# Editing a nanobody against an Actinomycetota thioredoxin family protein

The target, a thioredoxin family protein from Actinomycetota: MHEVTKDNFRELVSEGTTLVDMWGPDCTTCLALMPDVERIAEEKQDVKVVTLEAPKARRLCMELKVMGLPAFLLFRDGEEVSRLAGPSLSAPALQEWLDENLKEVS

The starting nanobody, numbered sequentially along the chain: EVQLQESGGGLVQAGGSLRLSCAASGSSISGLDIGWYRQAPGKQREVVAVIDSDGDTDYVDSVKGRFTISRDNAKNTVYLQMNSLKPEDTAVYYCNVFYLSGFYEGEWGKGTLVTVSS

In silico complex, binder last:
Amino acid sequence: MHEVTKDNFRELVSEGTTLVDMWGPDCTTCLALMPDVERIAEEKQDVKVVTLEAPKARRLCMELKVMGLPAFLLFRDGEEVSRLAGPSLSAPALQEWLDENLKEVS
Amino acid sequence: EVQLQESGGGLVQAGGSLRLSCAASGSSISGLDIGWYRQAPGKQREVVAVIDSDGDTDYVDSVKGRFTISRDNAKNTVYLQMNSLKPEDTAVYYCNVFYLSGFYEGEWGKGTLVTVSS
């Protein structure tokens, strides 16, 4: 998976379909989901999966209206089309949400 | 456990100024990052300004240059100076801990209403 920063975020989401995993080192749920996010990145070749360490990108998180972690943002051609966020996200919920949103592209 | 209470809202004409206060009780704000948030009718609550425990600040583009967040740890208070107000700034304003390690579970205050007339 590719770690992005506030400096390259807009370029990296500008084309195609990108799943952004917003995480932080003190977010236990984020860390528990990371193996599943890595598996998704390996299995799904039609979506680019990137990670963003939210505490290091405070202003970007403010502009994106990210109010807490974990949060997953789905971008198409530079525009956010969906997000999944919540204190109790599970790997099945993440997978189901992503699969549903990728079907809408076809 | 910190409890935060907002004050200083009101009705002002466009171009006017207001100073909001966020008075903390229960514990010190030293070591906490504090944000000012706003919620316009029918909209999501959004953070507009943050000040961290070291005094460093960030603002969303829509308020940058017009709003100034500051803290006075001795008075256990955070302020939001709002200048050059626009009708689009009309909202209920809240202060709370700014927290990007999970979802903050503390309660929101009642907020303070700012109405900016054209």
């Amino acid at each position: 998976m590719h770690e992005v920063t506030k400096d390259n975020f807009r370029e990296l989401v500008s084309e195609g379909t990108t799943l952004v995993d917003m995480w932080g080192p003190d977010c236990t749920t984020c860390l528990a989901l990371m193996p599943d996010v890595e598996r998704i990145a390996e299995e799904k070749q039609d979506v680019k999966v990137v990670t963003l360490e939210a505490p290091k990108a405070r202003r970007l998180c403010m502009e994106l209206k990210v109010m807490g972690l974990p949060a997953f943002l789905l971008f198409r051609d530079g525009e956010e089309v969906s997000r999944l966020a919540g204190p109790s996200l599970s790997a099945p919920a993440l997978q189901e949400w992503l699969d549903e949103n990728l079907k809408e592209v076809s | 456990e910190v409890q935060l209470q907002e004050s200083g809202g009101g009705l002002v004409q466009a171009g006017g100024s207001l100073r909001l206060s966020c008075a903390a009780s229960g514990s010190s704000i030293s070591g906490l990052d504090i944000g000012w948030y706003r919620q316009a009718p029918g909209k999501q609550r959004e953070v507009v300004a943050v000040i961290d425990s070291d005094g460093d600040t960030d603002y969303v583009d829509s308020v940058k240059g017009r709003f100034t967040i500051s803290r006075d740890n001795a008075k256990n208070t955070v302020y939001l100076q709002m200048n050059s107000l626009k009708p689009e700034d009309t909202a209920v304003y809240y202060c709370n801990v700014f927290y990007l390690s999970g979802f903050y579970e503390g309660e929101w205050g009642k907020g303070t209403l700012v109405t900016v007339s054209s």

All structures and binding effects here were computed, and it would take experiments to confirm them.

1. With Y59Q/F103A, predicted binding worsened sharply against the starting design, our first lead. The nanobody's F103, in CDR3, had rested against the target's G68, L69 and A85 through P87, whereas alanine only grazed L69 and P87. In CDR2, Y59 had brushed the target's R59, M62 and E63, and glutamine still brushed R59 and M62. Losing the ring was the bigger change in contacts, though this pair alone could not assign the cause.

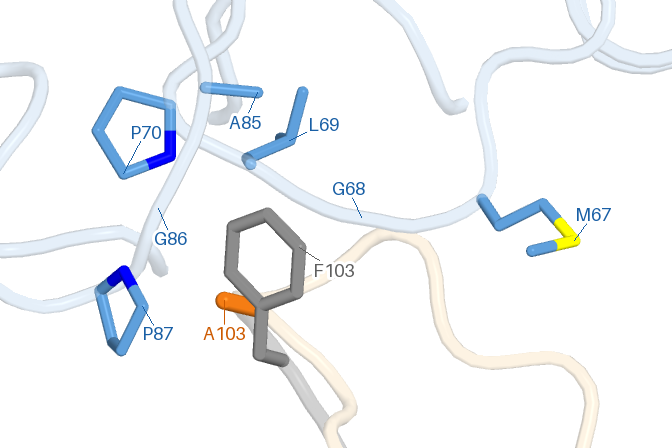
F103A beside target G68, L69 and A85 through P87, with the old side chain in gray, the new one in orange and target residues in blue. These views use one predicted model apiece and draw its polar contacts as dashes; the text goes by what most predictions agree on, which may be fewer bonds.

2. Relative to the current lead, L100V/F103Y was predicted to bind far worse. In CDR3, L100 had nestled against the target's A54 and C61. Valine shortened that side chain, while tyrosine added a polar hydroxyl to the ring at 103. The mutant had no reliable placement on the target, so we could not see which change mattered.

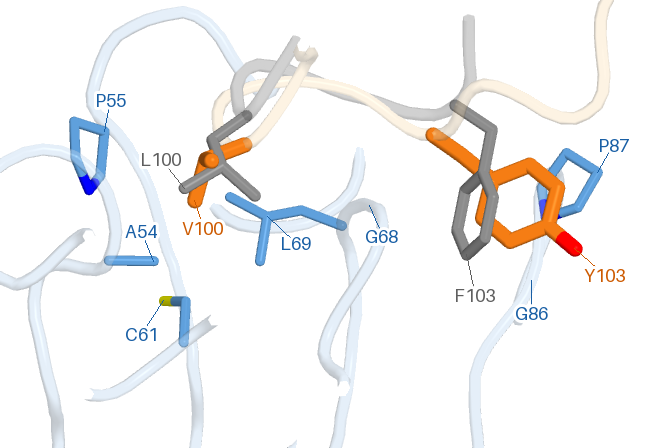
L100V/F103Y with target A54, C61, G68, L69 and P87.

3. Now, when it came to Y59Q alone, predicted binding stayed about where it was, and the lead was unchanged. Glutamine, like tyrosine, only skimmed the target's R59 and M62, and the faint touch on E63 disappeared. This CDR2 side chain seemed to contribute little, which pointed to F103A as the trouble in the first mutant.

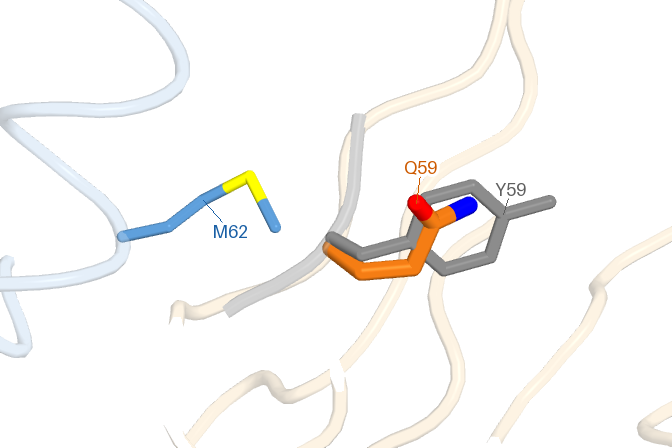
Y59Q near target M62.

4. For F103A on its own, the computed effect on binding was strongly unfavorable. With a methyl group replacing the ring that had covered the target's G68, L69 and A85 through P87, no dependable binding arrangement emerged. Small residues and proline offer a good surface for a flat, nonpolar ring, and the starting CDR3 apparently relied on that fit.

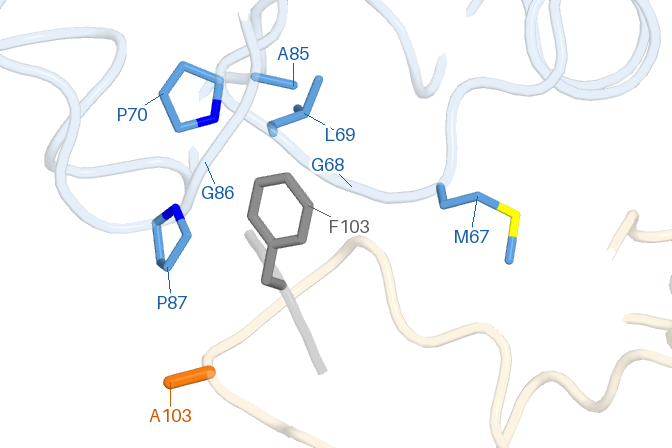
F103A laid onto the earlier design's pose, with target G68, L69 and A85 through P87.

5. Next to the current lead, the D56Q/F103L mutant bound far worse in the prediction. The nanobody's D56, in CDR2, had been only marginally in contact with the target's R58, and glutamine removed its negative charge. Leucine kept position 103 hydrophobic but gave up the flat ring. The complex could not be modelled with confidence, leaving the share of each edit unclear.

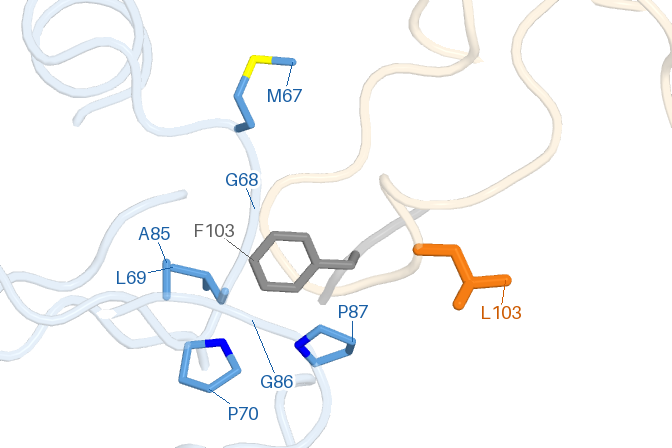
The F103L edit of this pair, with target G68, L69 and A85 through P87.

6. With L100I/F103L, predicted binding fell steeply. Both edits kept CDR3 nonpolar, but isoleucine branches closer to the backbone than the leucine that had met the target's A54 and C61, and leucine is smaller than the ring at 103. Shape may therefore have mattered as well as hydrophobicity, although there was no trustworthy pose to inspect.

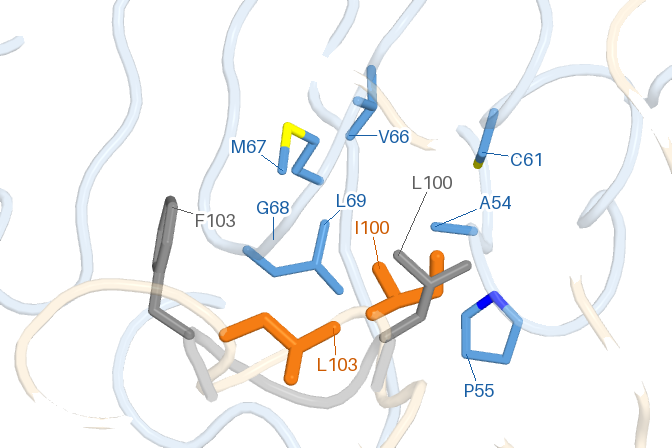
L100I/F103L with target A54, C61, G68 and L69.

7. Relative to the current lead, F98S/G102P was expected to bind worse. In CDR3, F98 had leaned on the target's R58 and M62, and serine kept no stable contact. G102 had made a backbone hydrogen bond with target L69, whereas proline, which constrains the backbone, sat against C27.

The nanobody's Y99 picked up packing on target R58 and hydrogen bonds to the backbone of C61 and M62, but framework residues V60 and D61 lost their hold on target E63. The gains apparently did not cover the losses.

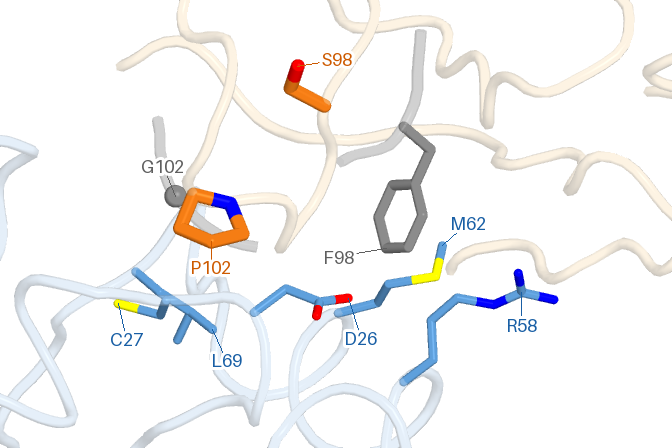
F98S/G102P with target C27, R58, M62 and L69.

8. When it came to F103L alone, predicted binding got worse. Leucine made no lasting contact where phenylalanine had spanned the target's G68, L69 and A85 through P87, so hydrophobicity alone seemed insufficient in the starting loop. The drop was smaller than in either pair containing F103L, suggesting that D56Q and L100I had each added a cost in that setting.

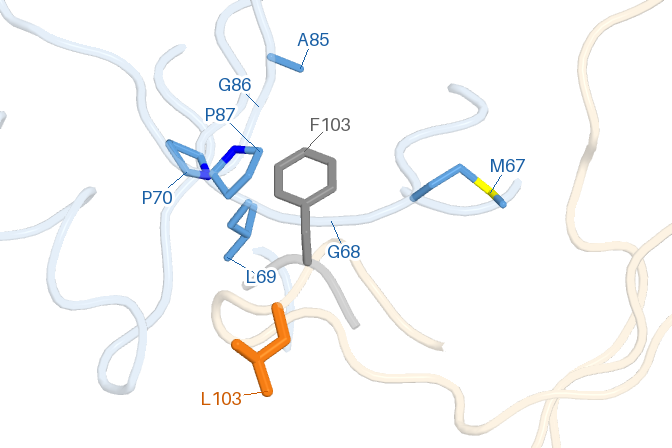
F103L with target G68, L69 and A85 through P87.

9. For S101G/F103A, the computed effect on binding was favorable, and this mutant became the current lead. In CDR3, S101 had pressed against the target's D26, while glycine only brushed D26, C27 and P55. Alanine at 103 packed on target P87 alone.

The whole pose shifted. Framework Y37 left target M67 and hydrogen bonded to the backbone of M62, and framework R45 gained a hydrogen bond with K65 that involved the backbone. In CDR2, V50 lost contact with target R58, and the nanobody's D58 moved its salt bridge from target R58 to R59.

Remember that F103A alone had been strongly unfavorable. Adding glycine reversed that, perhaps by letting the loop settle into a shape that no longer needed the ring. S101G was never tried alone, and both edits were carried forward.

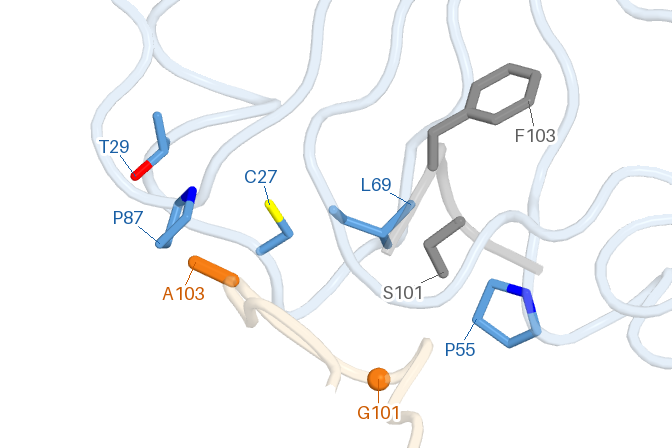
S101G/F103A with the old binder laid onto the new pose, near target C27, T29, P55, L69 and P87.

10. Next to the current lead, the G101T mutant was predicted to bind far worse. Glycine had lain lightly against the target's D26, C27 and P55, and with threonine no convincing pose was found. Threonine is branched and allows fewer backbone angles. Together with the serine result, this suggested that the loop carrying A103 needed glycine's flexibility or small size.

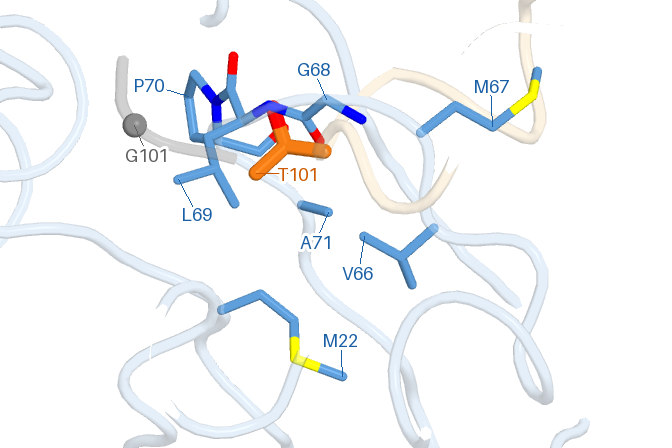
G101T laid onto the earlier design's pose, with target M22 and V66 through A71.

11. With V50K, predicted binding worsened greatly. This CDR2 valine had made a nonpolar contact with the target's M62, and the lysine mutant could not be placed reliably. A long, positively charged side chain was plausibly a poor partner for methionine, especially with the target's R58 and R59 nearby.

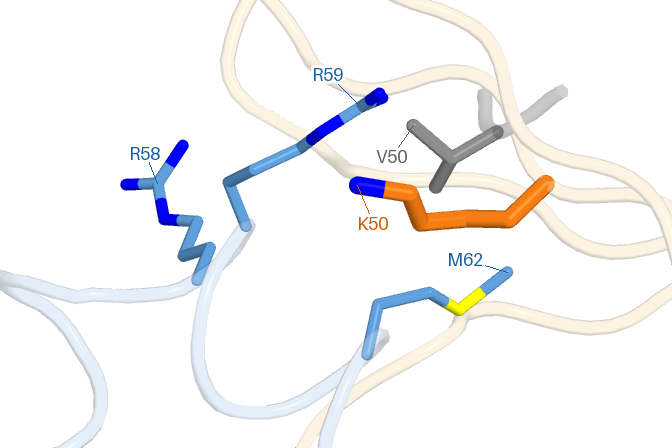
V50K with target R58, R59 and M62.

12. Relative to the current lead, F98N/Y104V was expected to bind far worse. In the lead's CDR3, F98 lay against the target's R58, M62 and M67, and Y104 made the backbone hydrogen bond to L69. Asparagine held no consistent contact, and valine merely grazed L69.

The pose moved, bringing the nanobody's Y37 and R45 onto target M67 and V50 onto R58. Their place came at a price, as the Y37 and R45 hydrogen bonds and the N96 contact with M67 disappeared. Either edit could have driven this, since even a backbone bond can depend on how its side chain seats the loop.

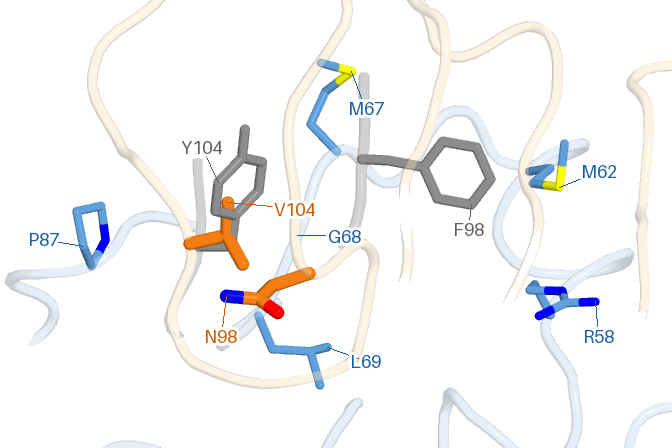
F98N/Y104V with target R58, M62, M67, L69 and P87.

13. Now, with N96D, predicted binding got much worse. N96, at the base of CDR3, had packed on the target's M67, and aspartate lost that contact. The two side chains are nearly the same size, so the likely problem was a charge beside a nonpolar methionine.

Again the pose shifted. The nanobody's Y37 and R45 gave up their hydrogen bonds and packed on target M67, E46 met target K65, and F98 came away from M62.

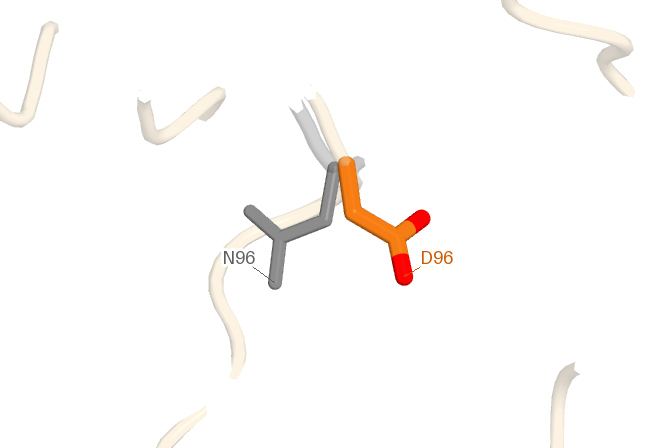
N96D with the old binder laid onto the new pose, and no target residue close enough to be drawn.

14. For D58Y, the computed effect on binding was favorable, and it joined S101G/F103A in the current lead. This CDR2 aspartate had formed a salt bridge with the target's R59, whereas tyrosine packed on both R59 and M62. Framework Y37 also gained contact with target K65, while the nanobody's D52 lost its salt bridge to target R58.

An aromatic ring can lie along an arginine and cover a methionine at once. That packing may have been worth more than the salt bridges, which often contribute little when exposed to water.

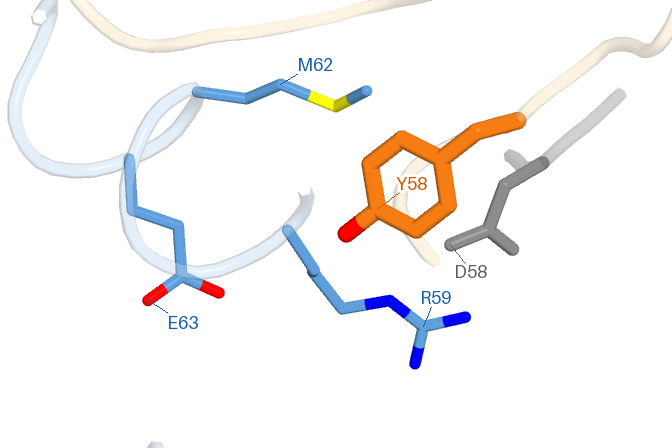
D58Y with target R59, M62 and E63.

15. Next to the current lead, the F98Y mutant bound far worse in the prediction. F98 had sat against the target's M62 and M67, and adding just a hydroxyl left no credible pose. My inference is that this methionine surface lacked either the room or a hydrogen bonding partner for it.

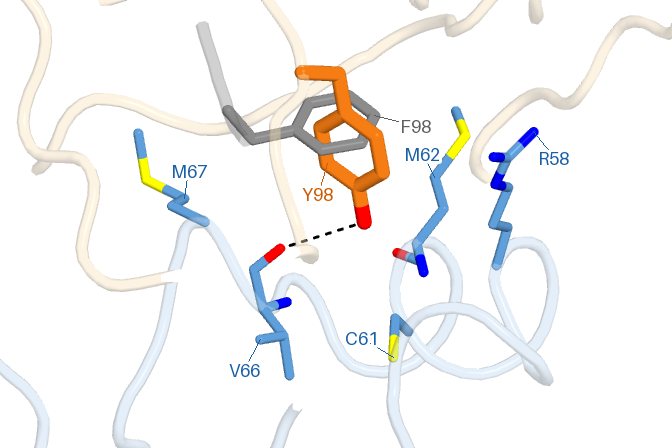
F98Y with target R58, C61, M62, V66 and M67.

16. With G102L, predicted binding dropped sharply. In the lead, this CDR3 glycine only skimmed the target's D26, C27 and L69, and the leucine mutant had no well-defined placement. Such light contacts did not explain the loss. As with proline earlier, replacing glycine may have crowded the loop or restricted its turn.

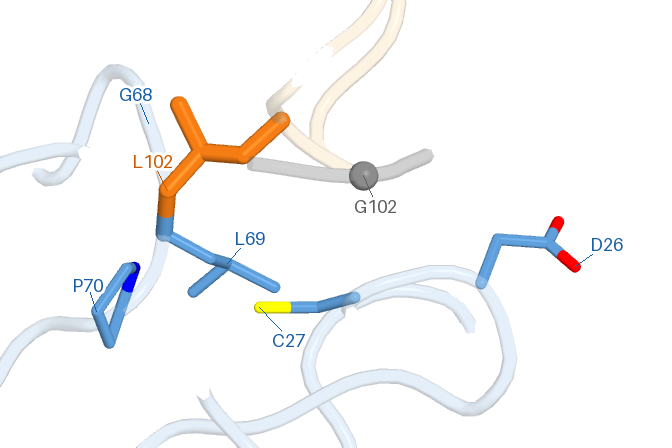
G102L with target D26, C27, G68, L69 and P70.

17. Relative to the current lead, D33Q/F98L was expected to bind far worse. D33, in CDR1, had formed a salt bridge with the target's R58, which neutral glutamine cannot make. Leucine removed the ring that had met the target's M62 and M67. No reliable complex emerged, and the two effects could not be separated.

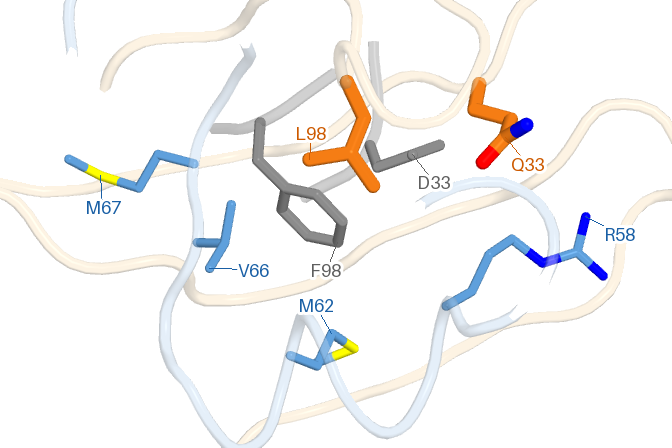
D33Q/F98L with target R58, M62, V66 and M67.

18. When it came to Y58R/F98N, predicted binding got much worse. The nanobody's Y58 had packed on the target's R59 and M62, and F98 on M62 and M67. Arginine brought a positive charge toward the target's arginines, and asparagine offered the methionines a small polar group. Both were plausible liabilities, but the pose was too uncertain to show either.

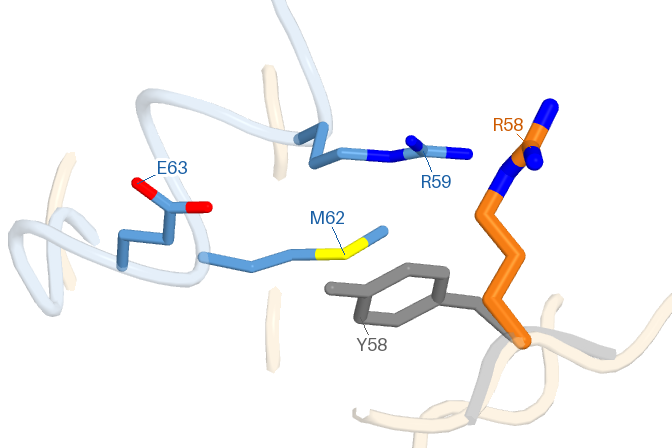
The Y58R edit of this pair laid onto the earlier design's pose, with target R59, M62 and E63.

The best design overall carried D58Y/S101G/F103A. It had a confidently modelled interface and was predicted to bind far better than the start.

Its sequence: EVQLQESGGGLVQAGGSLRLSCAASGSSISGLDIGWYRQAPGKQREVVAVIDSDGDTYYVDSVKGRFTISRDNAKNTVYLQMNSLKPEDTAVYYCNVFYLGGAYEGEWGKGTLVTVSS

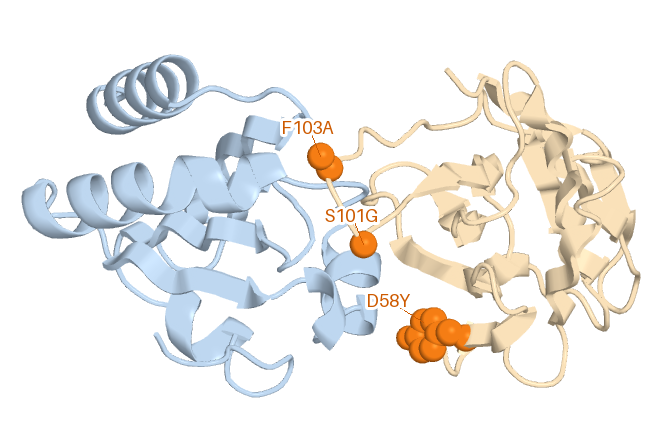
The whole final complex, with the target in pale blue, the nanobody in pale orange and the side chains that differ from the start as orange spheres.

So what does this target want? The predictions favored uncharged, mostly nonpolar cover for its M62 and M67. On the nanobody, that meant phenylalanine at 98 touching both, valine at 50 and tyrosine at 58 on M62, and asparagine at 96 and framework W108 on M67. L100 packed against the target's A54, R58, C61 and V66, though it was only ever changed alongside another edit.

Around that core, the favored design met target R59 with the Y58 ring and target R58 with the negative charge of D33. Framework Y37 and R45 held the target's M62 backbone and K65. In CDR3, Y99 and Y104 made backbone hydrogen bonds to target M67 and L69, while A103 and E105 rested on P87. The predictions favored glycine at nanobody positions 101 and 102, and alanine at 103 only together with G101. With serine at 101, they preferred phenylalanine at 103.

They argued against introducing a charge at nanobody position 50 or 96, against larger side chains at the CDR3 glycines, and against even an added hydroxyl on F98. Every mutant that replaced that phenylalanine was predicted to bind worse, so I would keep it facing the target's methionines.